Interviewer: The target is antibiotic biosynthesis monooxygenase from Acinetobacter: MLTVIAEIICHSEQDFKAVLDSFNNIREQVLQEPGCHLYDVHIDHPAVESALQTKVPFSIMMYEKWESMQHLETHMHSVNMQQHAQATEGAVAHVQIRILEAQ

The starting antibody Fv is: VH: QVQLQQSGPRLVRPSQTLSLTCAISGDSAPNTIIPWSWIRQSPSRGLEWLGRTFLAETPLNYYAVSVKSRITVNPDTSRNQFTLQLNSVTPEDTALYYCAREEYDEDTGISRFYWGQGTLVTVSS VL: QSALTQPASVSGSPGQSITISCTGTSSDPGRYLFLSWYQQHPDKAPKVLLYDLSKRPSGVSSRFSGSKSGNTASLTISGLQAEDQADYHCSSVTYDMKLVFGGGTKLTVL

Designer: Every structure and binding outcome here is computed, not measured.

Interviewer: Numbering runs sequentially along each chain, with H: for heavy, L: for light and no prefix for the target. The first design is H:F54→H + L:P29→V. H:F54 rests against S78, V79 and Q82, and L:P29 against H94. What happens?

Designer: It scores far below the parent sequence, our best so far, and has no reliable binding pose. A smaller, more polar ring may cover V79 poorly, or losing proline may loosen CDR-L1.

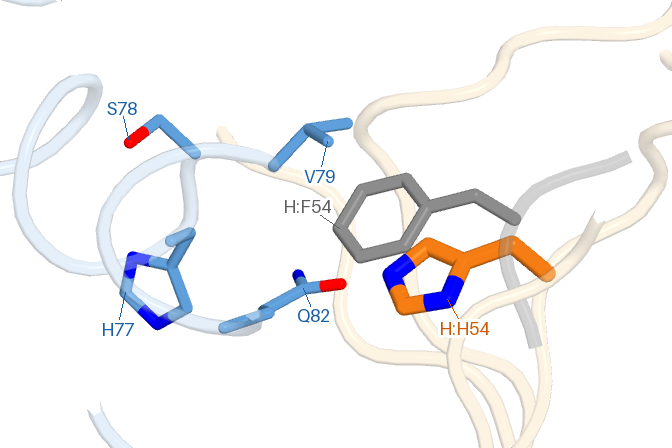
H:F54→H beside S78, V79 and Q82, with the old side chain gray, the new one orange and target residues blue. Dashes in these pictures mark polar contacts in a single prediction; the text counts only contacts that most of the models share.

Interviewer: H:Y104 in CDR-H3 lies against E73 and T74, and L:Y95 in CDR-L3 against V92, V95 and I97. What about H:Y104→Q + L:Y95→T?

Designer: Predicted binding is sharply reduced, and the Fv's placement becomes uncertain. Removing two aromatic rings probably sacrifices packing, though their shares cannot be separated.

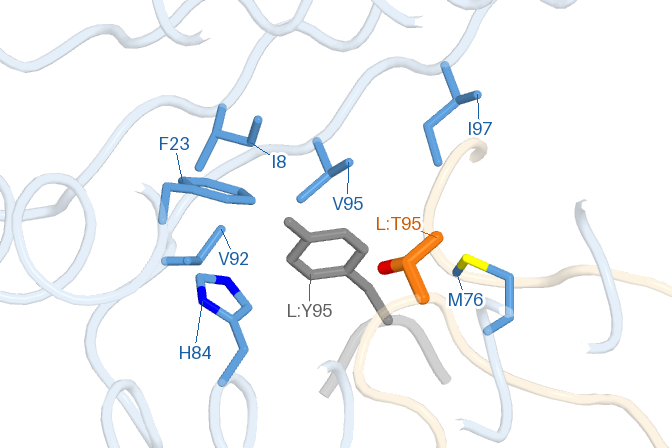
L:Y95→T among target residues including H84, V92, V95 and I97.

Interviewer: L:V93 in CDR-L3 only grazes H77. How does L:V93→P fare?

Designer: It underperforms badly in silico, with no dependable pose. Since there is little contact to lose, proline's backbone restriction may be distorting the loop.

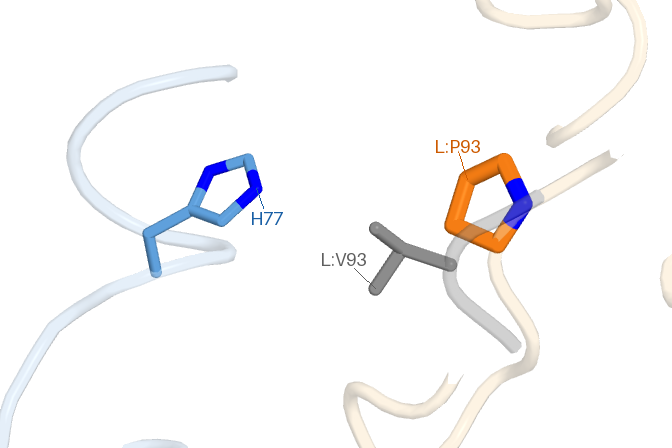
L:V93→P next to target H77.

Interviewer: L:F34→Y adds a hydroxyl to a CDR-L1 ring that meets E73, M76 and H77. What follows?

Designer: The design is far inferior by the score, and no convincing complex emerges. There may be no room or hydrogen-bond partner for a hydroxyl against this helix.

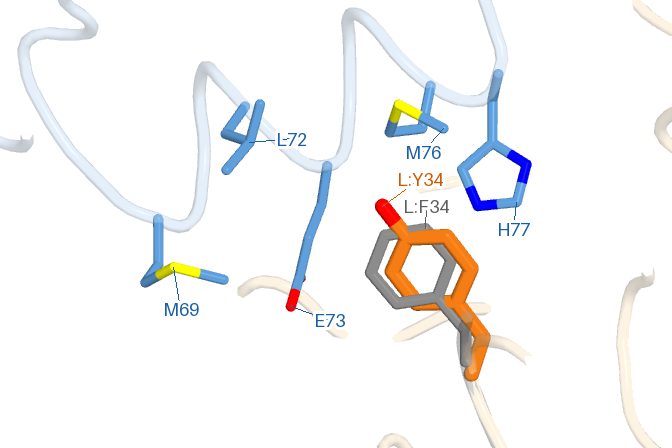
L:F34→Y with target L72, E73, M76 and H77.

Interviewer: And H:Y104→F, which removes the hydroxyl from the ring against E73 and T74?

Designer: Predicted binding is essentially unchanged, so the parent sequence stays. Phenylalanine still touches E73, suggesting that the hydroxyl adds little in this background.

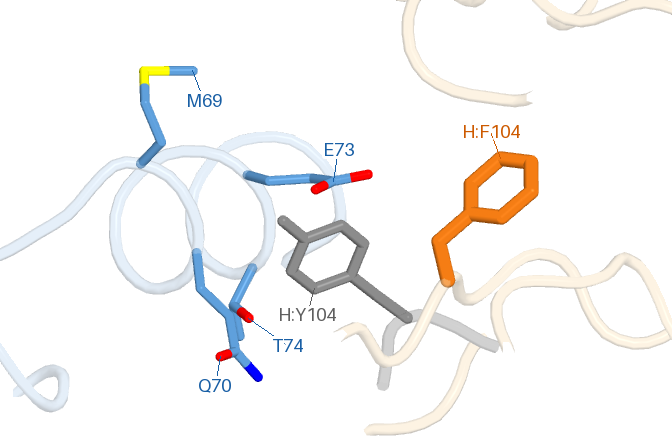
H:Y104→F near target Q70, E73 and T74.

Interviewer: L:Y95→W enlarges the ring that covers V92, V95 and I97. How does it compare?

Designer: It scores far below the parent sequence. Tryptophan keeps both valines but loses I97, while H:Y104 leaves E73 and L:R31 loses its hydrogen bond to the V92 backbone. The bulkier ring probably fits this hydrophobic patch poorly and shifts the Fv.

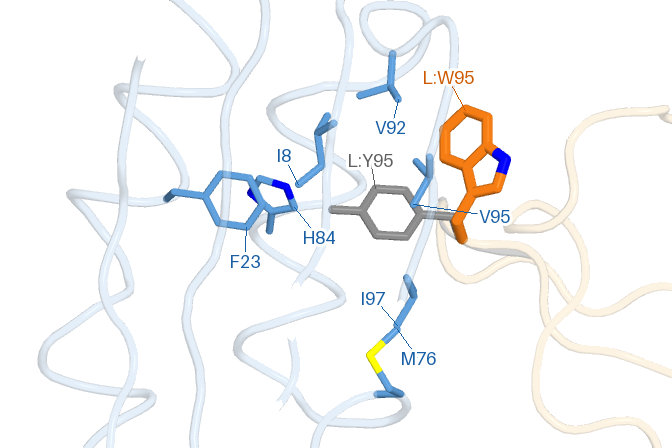
L:Y95→W among target residues including V92, V95 and I97.

Interviewer: L:M97 in CDR-L3 reaches H77, M81, Q82 and A85. What does L:M97→T do?

Designer: Predicted binding is reduced. Threonine retains only M81, and although some packing appears elsewhere, the salt bridge from L:K98 to E89 goes. A short, branched side chain apparently cannot match methionine's flexible reach.

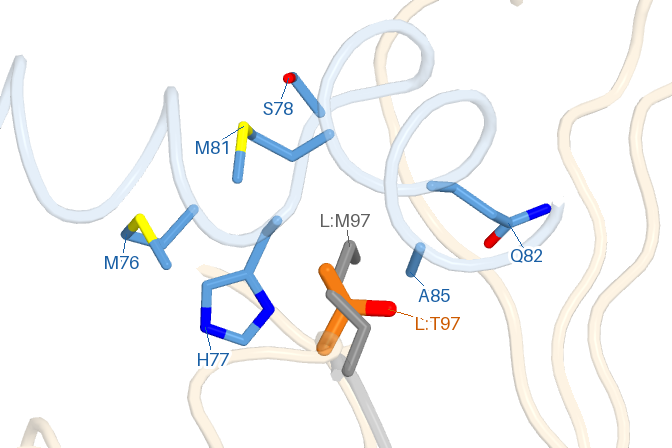
L:M97→T with target H77, M81, Q82 and A85.

Interviewer: H:D105 in CDR-H3 has no lasting contact with the target. What about H:D105→N?

Designer: It outperforms the parent sequence in silico and is carried forward. Asparagine makes no stable contact either, but framework residue H:Y62 gains hydrogen bonds to the side chain and backbone of Q82. Removing the charge may help indirectly.

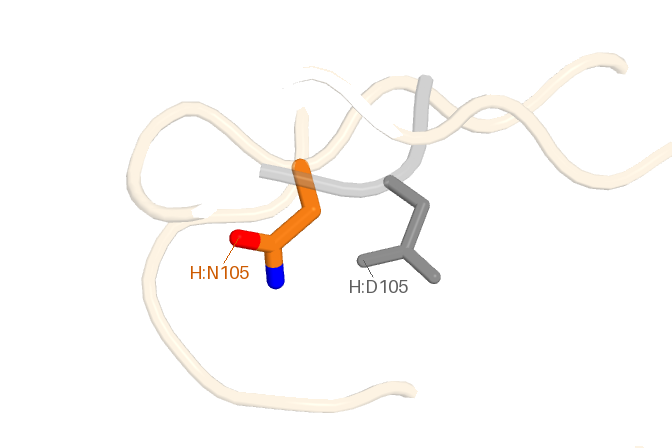
H:D105→N, with no target residue near enough to draw.

Interviewer: H:Y104 now touches E73, T74 and H77 and hydrogen-bonds to T74, while L:D96 in CDR-L3 brushes A85. How does H:Y104→D + L:D96→G do?

Designer: It is far inferior by the score and cannot be placed reliably. Aspartate replaces a ring with negative charge near E73, and glycine may slacken CDR-L3. Either could be responsible.

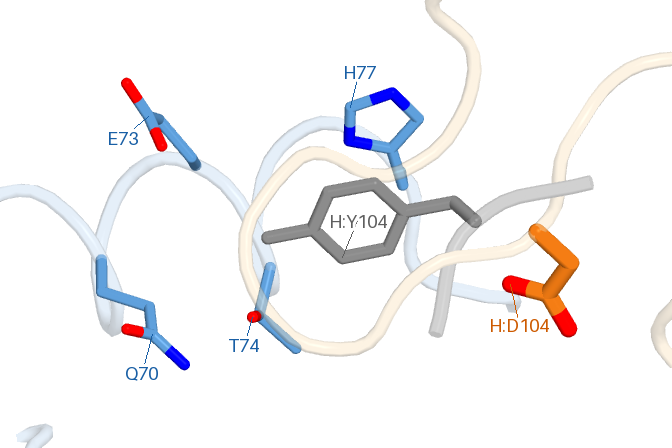
H:Y104→D near target E73, T74 and H77.

Interviewer: What about L:P29→V alone, with that proline now lying against Q96?

Designer: Predicted binding is greatly reduced, leaving no trustworthy pose. Proline may help shape CDR-L1 in this particular parent sequence.

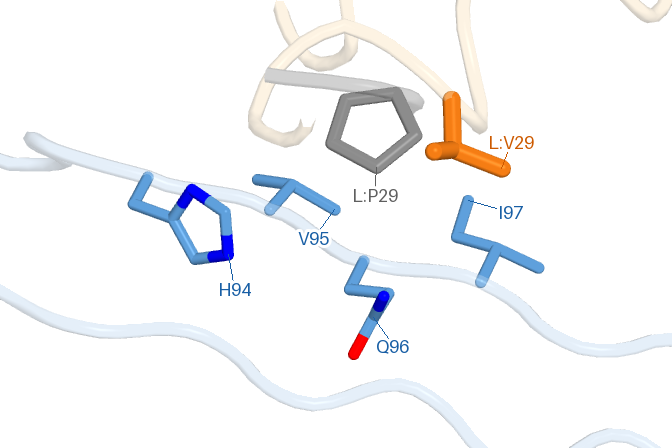
L:P29→V alongside target H94, V95, Q96 and I97.

Interviewer: H:T108 in CDR-H3 skims Q70, and L:K55 in CDR-L2 forms a salt bridge with E73. What comes of H:T108→Q + L:K55→Y?

Designer: The pair underperforms in silico. Neither new residue holds a target contact, and H:Y62 loses its hydrogen bonds to Q82, although H:L60 gains one. Losing the charge pair is a plausible cause, but it is not isolated.

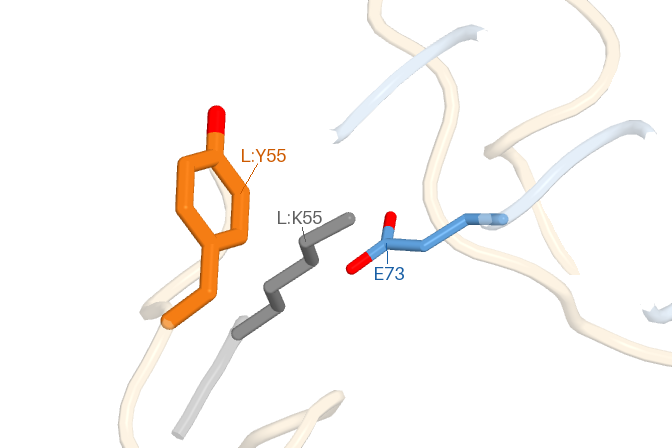
L:K55→Y opposite target E73.

Interviewer: H:T108→P + L:G30→K changes that same threonine near Q70, plus a CDR-L1 glycine bonded backbone to backbone with V95. The result?

Designer: It scores far below the parent sequence, with the binding mode unresolved. Lysine may crowd the close approach to the target strand, and proline may bend CDR-H3.

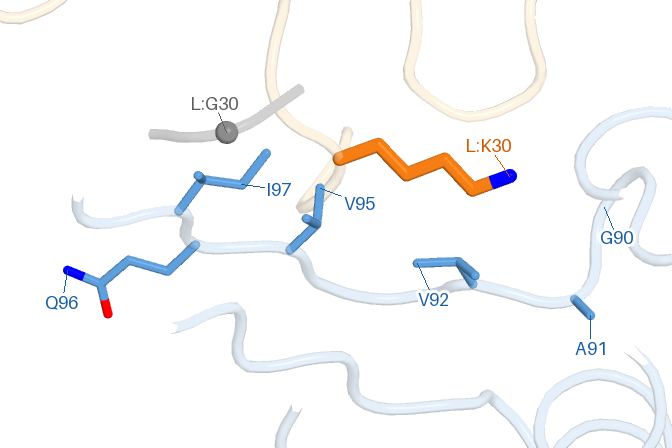
L:G30→K near target V92, V95, Q96 and I97.

Interviewer: L:D28, also in CDR-L1, touches H94 and hydrogen-bonds to it. How does L:D28→W fare?

Designer: It underperforms heavily in silico, and no clear pose forms. Tryptophan cannot accept a hydrogen bond as aspartate does, and is probably too bulky here.

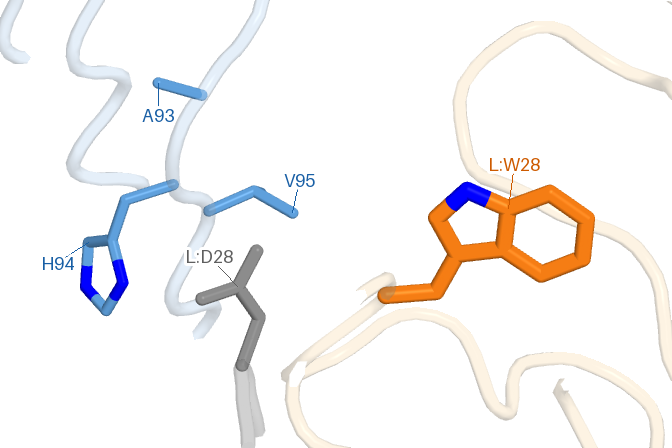
L:D28→W beside target A93, H94 and V95.

Interviewer: In the same loop, L:R31 hydrogen-bonds to the backbone of V92 and A93. What does L:R31→I give?

Designer: A design inferior by the score. Isoleucine makes only glancing contact with V95, and its side chain cannot donate hydrogen bonds, which likely contributes to the drop.

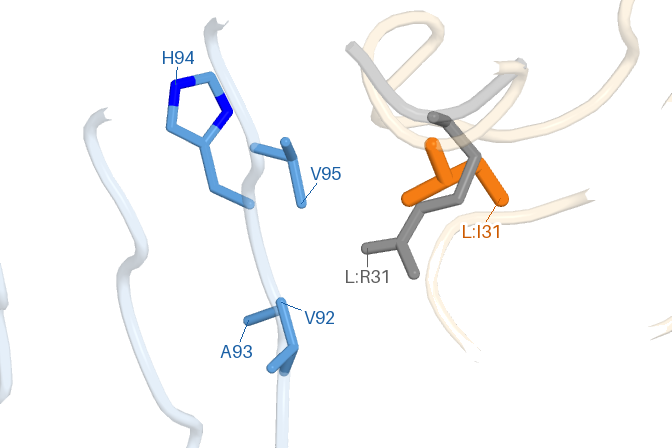
L:R31→I with target V92, A93, H94 and V95.

Interviewer: And H:T108→H alone, at the position that just reaches Q70?

Designer: Predicted binding is strongly reduced. Histidine finds no steady partner, H:I33 shifts from H77 to V79, and H:Y62 and H:Y104 each lose a hydrogen bond. The faint Q70 contact hardly explains this, so a change in loop shape may be involved.

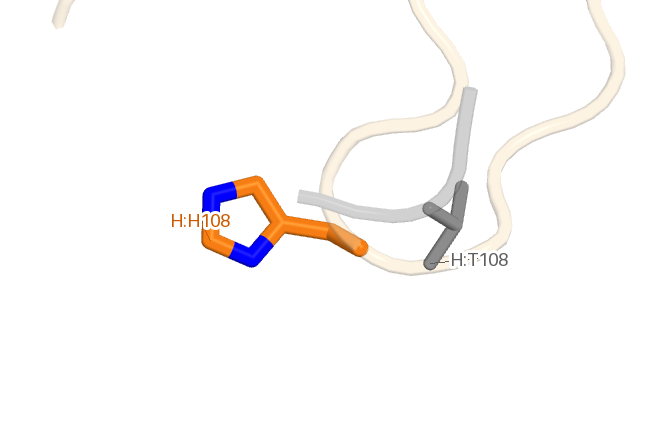
H:T108→H, with no target residue within drawing distance.

Interviewer: H:L60 in CDR-H2 lies across Q82, Q83 and Q86. What happens with H:L60→Q?

Designer: It scores far below the parent sequence and lacks a credible pose. Those glutamines have polar tips, but leucine probably packs along their carbon stems better than another glutamine can.

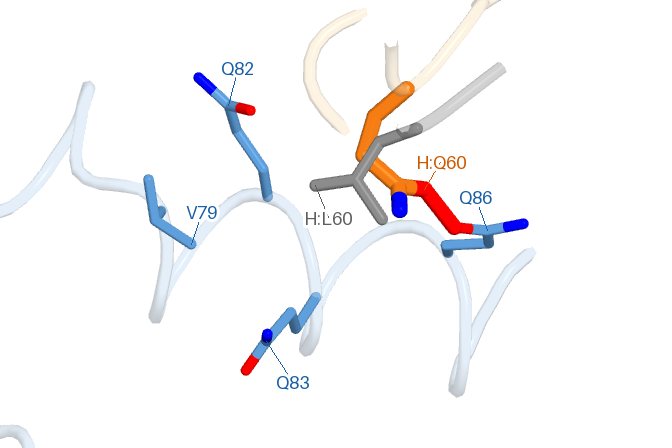
H:L60→Q beside target V79, Q82, Q83 and Q86.

Interviewer: H:P35 in CDR-H1 makes no consistent target contact. How about H:P35→Q?

Designer: Predicted binding is improved, and this becomes the parent sequence. Glutamine only brushes H77 and Q82. However, L:Y95 gains packing and a hydrogen bond with H84 while leaving I97, and L:D96 bonds to the G90 backbone. The bond from L:R31 to V92 is lost. The benefit may come from a resettling of the interface.

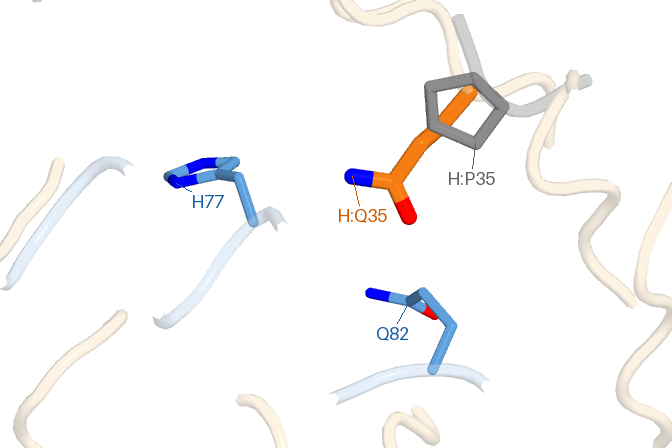
H:P35→Q near target H77 and Q82.

Interviewer: L:P29 now rests on V95, while L:D96 touches E89 and bonds to the G90 backbone. What does L:P29→V + L:D96→Y do?

Designer: The design is superior by the score, and both edits are kept. Valine has no persistent contact. Tyrosine lies against T88, E89, G90 and V92 and hydrogen-bonds to the backbone of G90, A91 and V92, although H:K68 loses its salt bridge with E89. That broad coverage may outweigh the cost of valine or make the proline unnecessary, but no design tests the tyrosine alone.

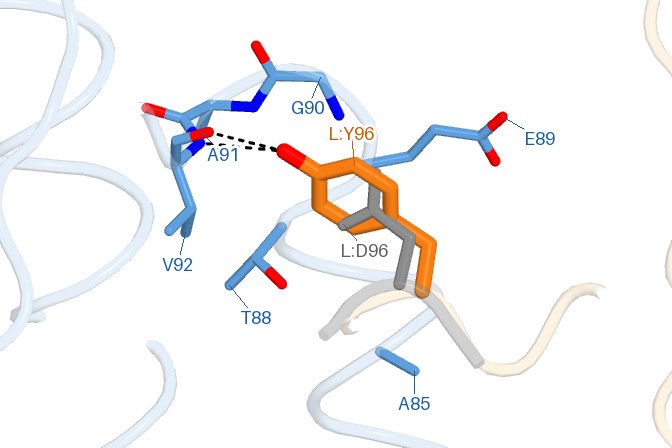
L:D96→Y with target T88, E89, G90, A91 and V92.

Interviewer: Which design is best overall?

Designer: The one carrying H:P35→Q + H:D105→N + L:P29→V + L:D96→Y, which scores far above the start and has a confidently predicted interface: VH: QVQLQQSGPRLVRPSQTLSLTCAISGDSAPNTIIQWSWIRQSPSRGLEWLGRTFLAETPLNYYAVSVKSRITVNPDTSRNQFTLQLNSVTPEDTALYYCAREEYNEDTGISRFYWGQGTLVTVSS VL: QSALTQPASVSGSPGQSITISCTGTSSDVGRYLFLSWYQQHPDKAPKVLLYDLSKRPSGVSSRFSGSKSGNTASLTISGLQAEDQADYHCSSVTYYMKLVFGGGTKLTVL

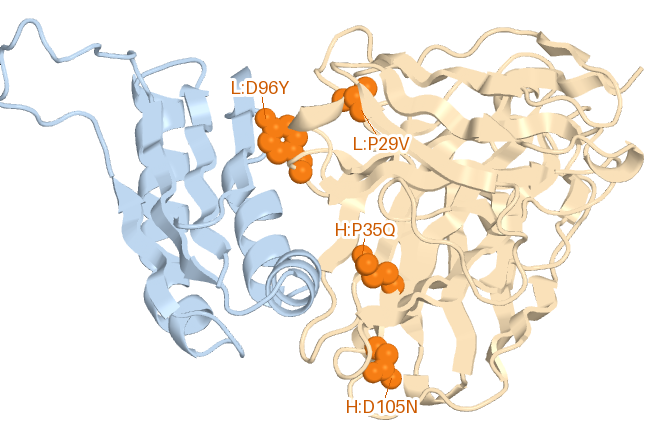
The final complex, with the target pale blue, the binder pale orange and side chains that differ from the start as orange spheres.

Interviewer: What does this target want from a binder?

Designer: Along its helices, the predictions favor well-fitted hydrophobic and aromatic side chains: phenylalanine at L:34 against M76 and H77, methionine at L:97 against M81 and A85, leucine at H:60 against Q82 and Q86, and probably rings at H:54 and H:104. Around them, H:R52 and H:Y62 hydrogen-bond to Q82, while L:K55 and L:K98 pair with E73 and E89.

Toward the target's loop and strand, they favor tyrosine at L:95 and partners for the exposed backbone, a role filled first by L:R31 and in the best design by L:Y96. They also favor neutral amides at H:35 and H:105, despite little direct contact.

They argue against extra bulk at L:28, L:34 and L:95, a short side chain at L:97, glutamine at H:60, isoleucine at L:31, proline at L:93 and histidine at H:108. Valine at L:29 depends on context: it greatly reduces predicted binding as a single edit, yet belongs to the best-scoring combination.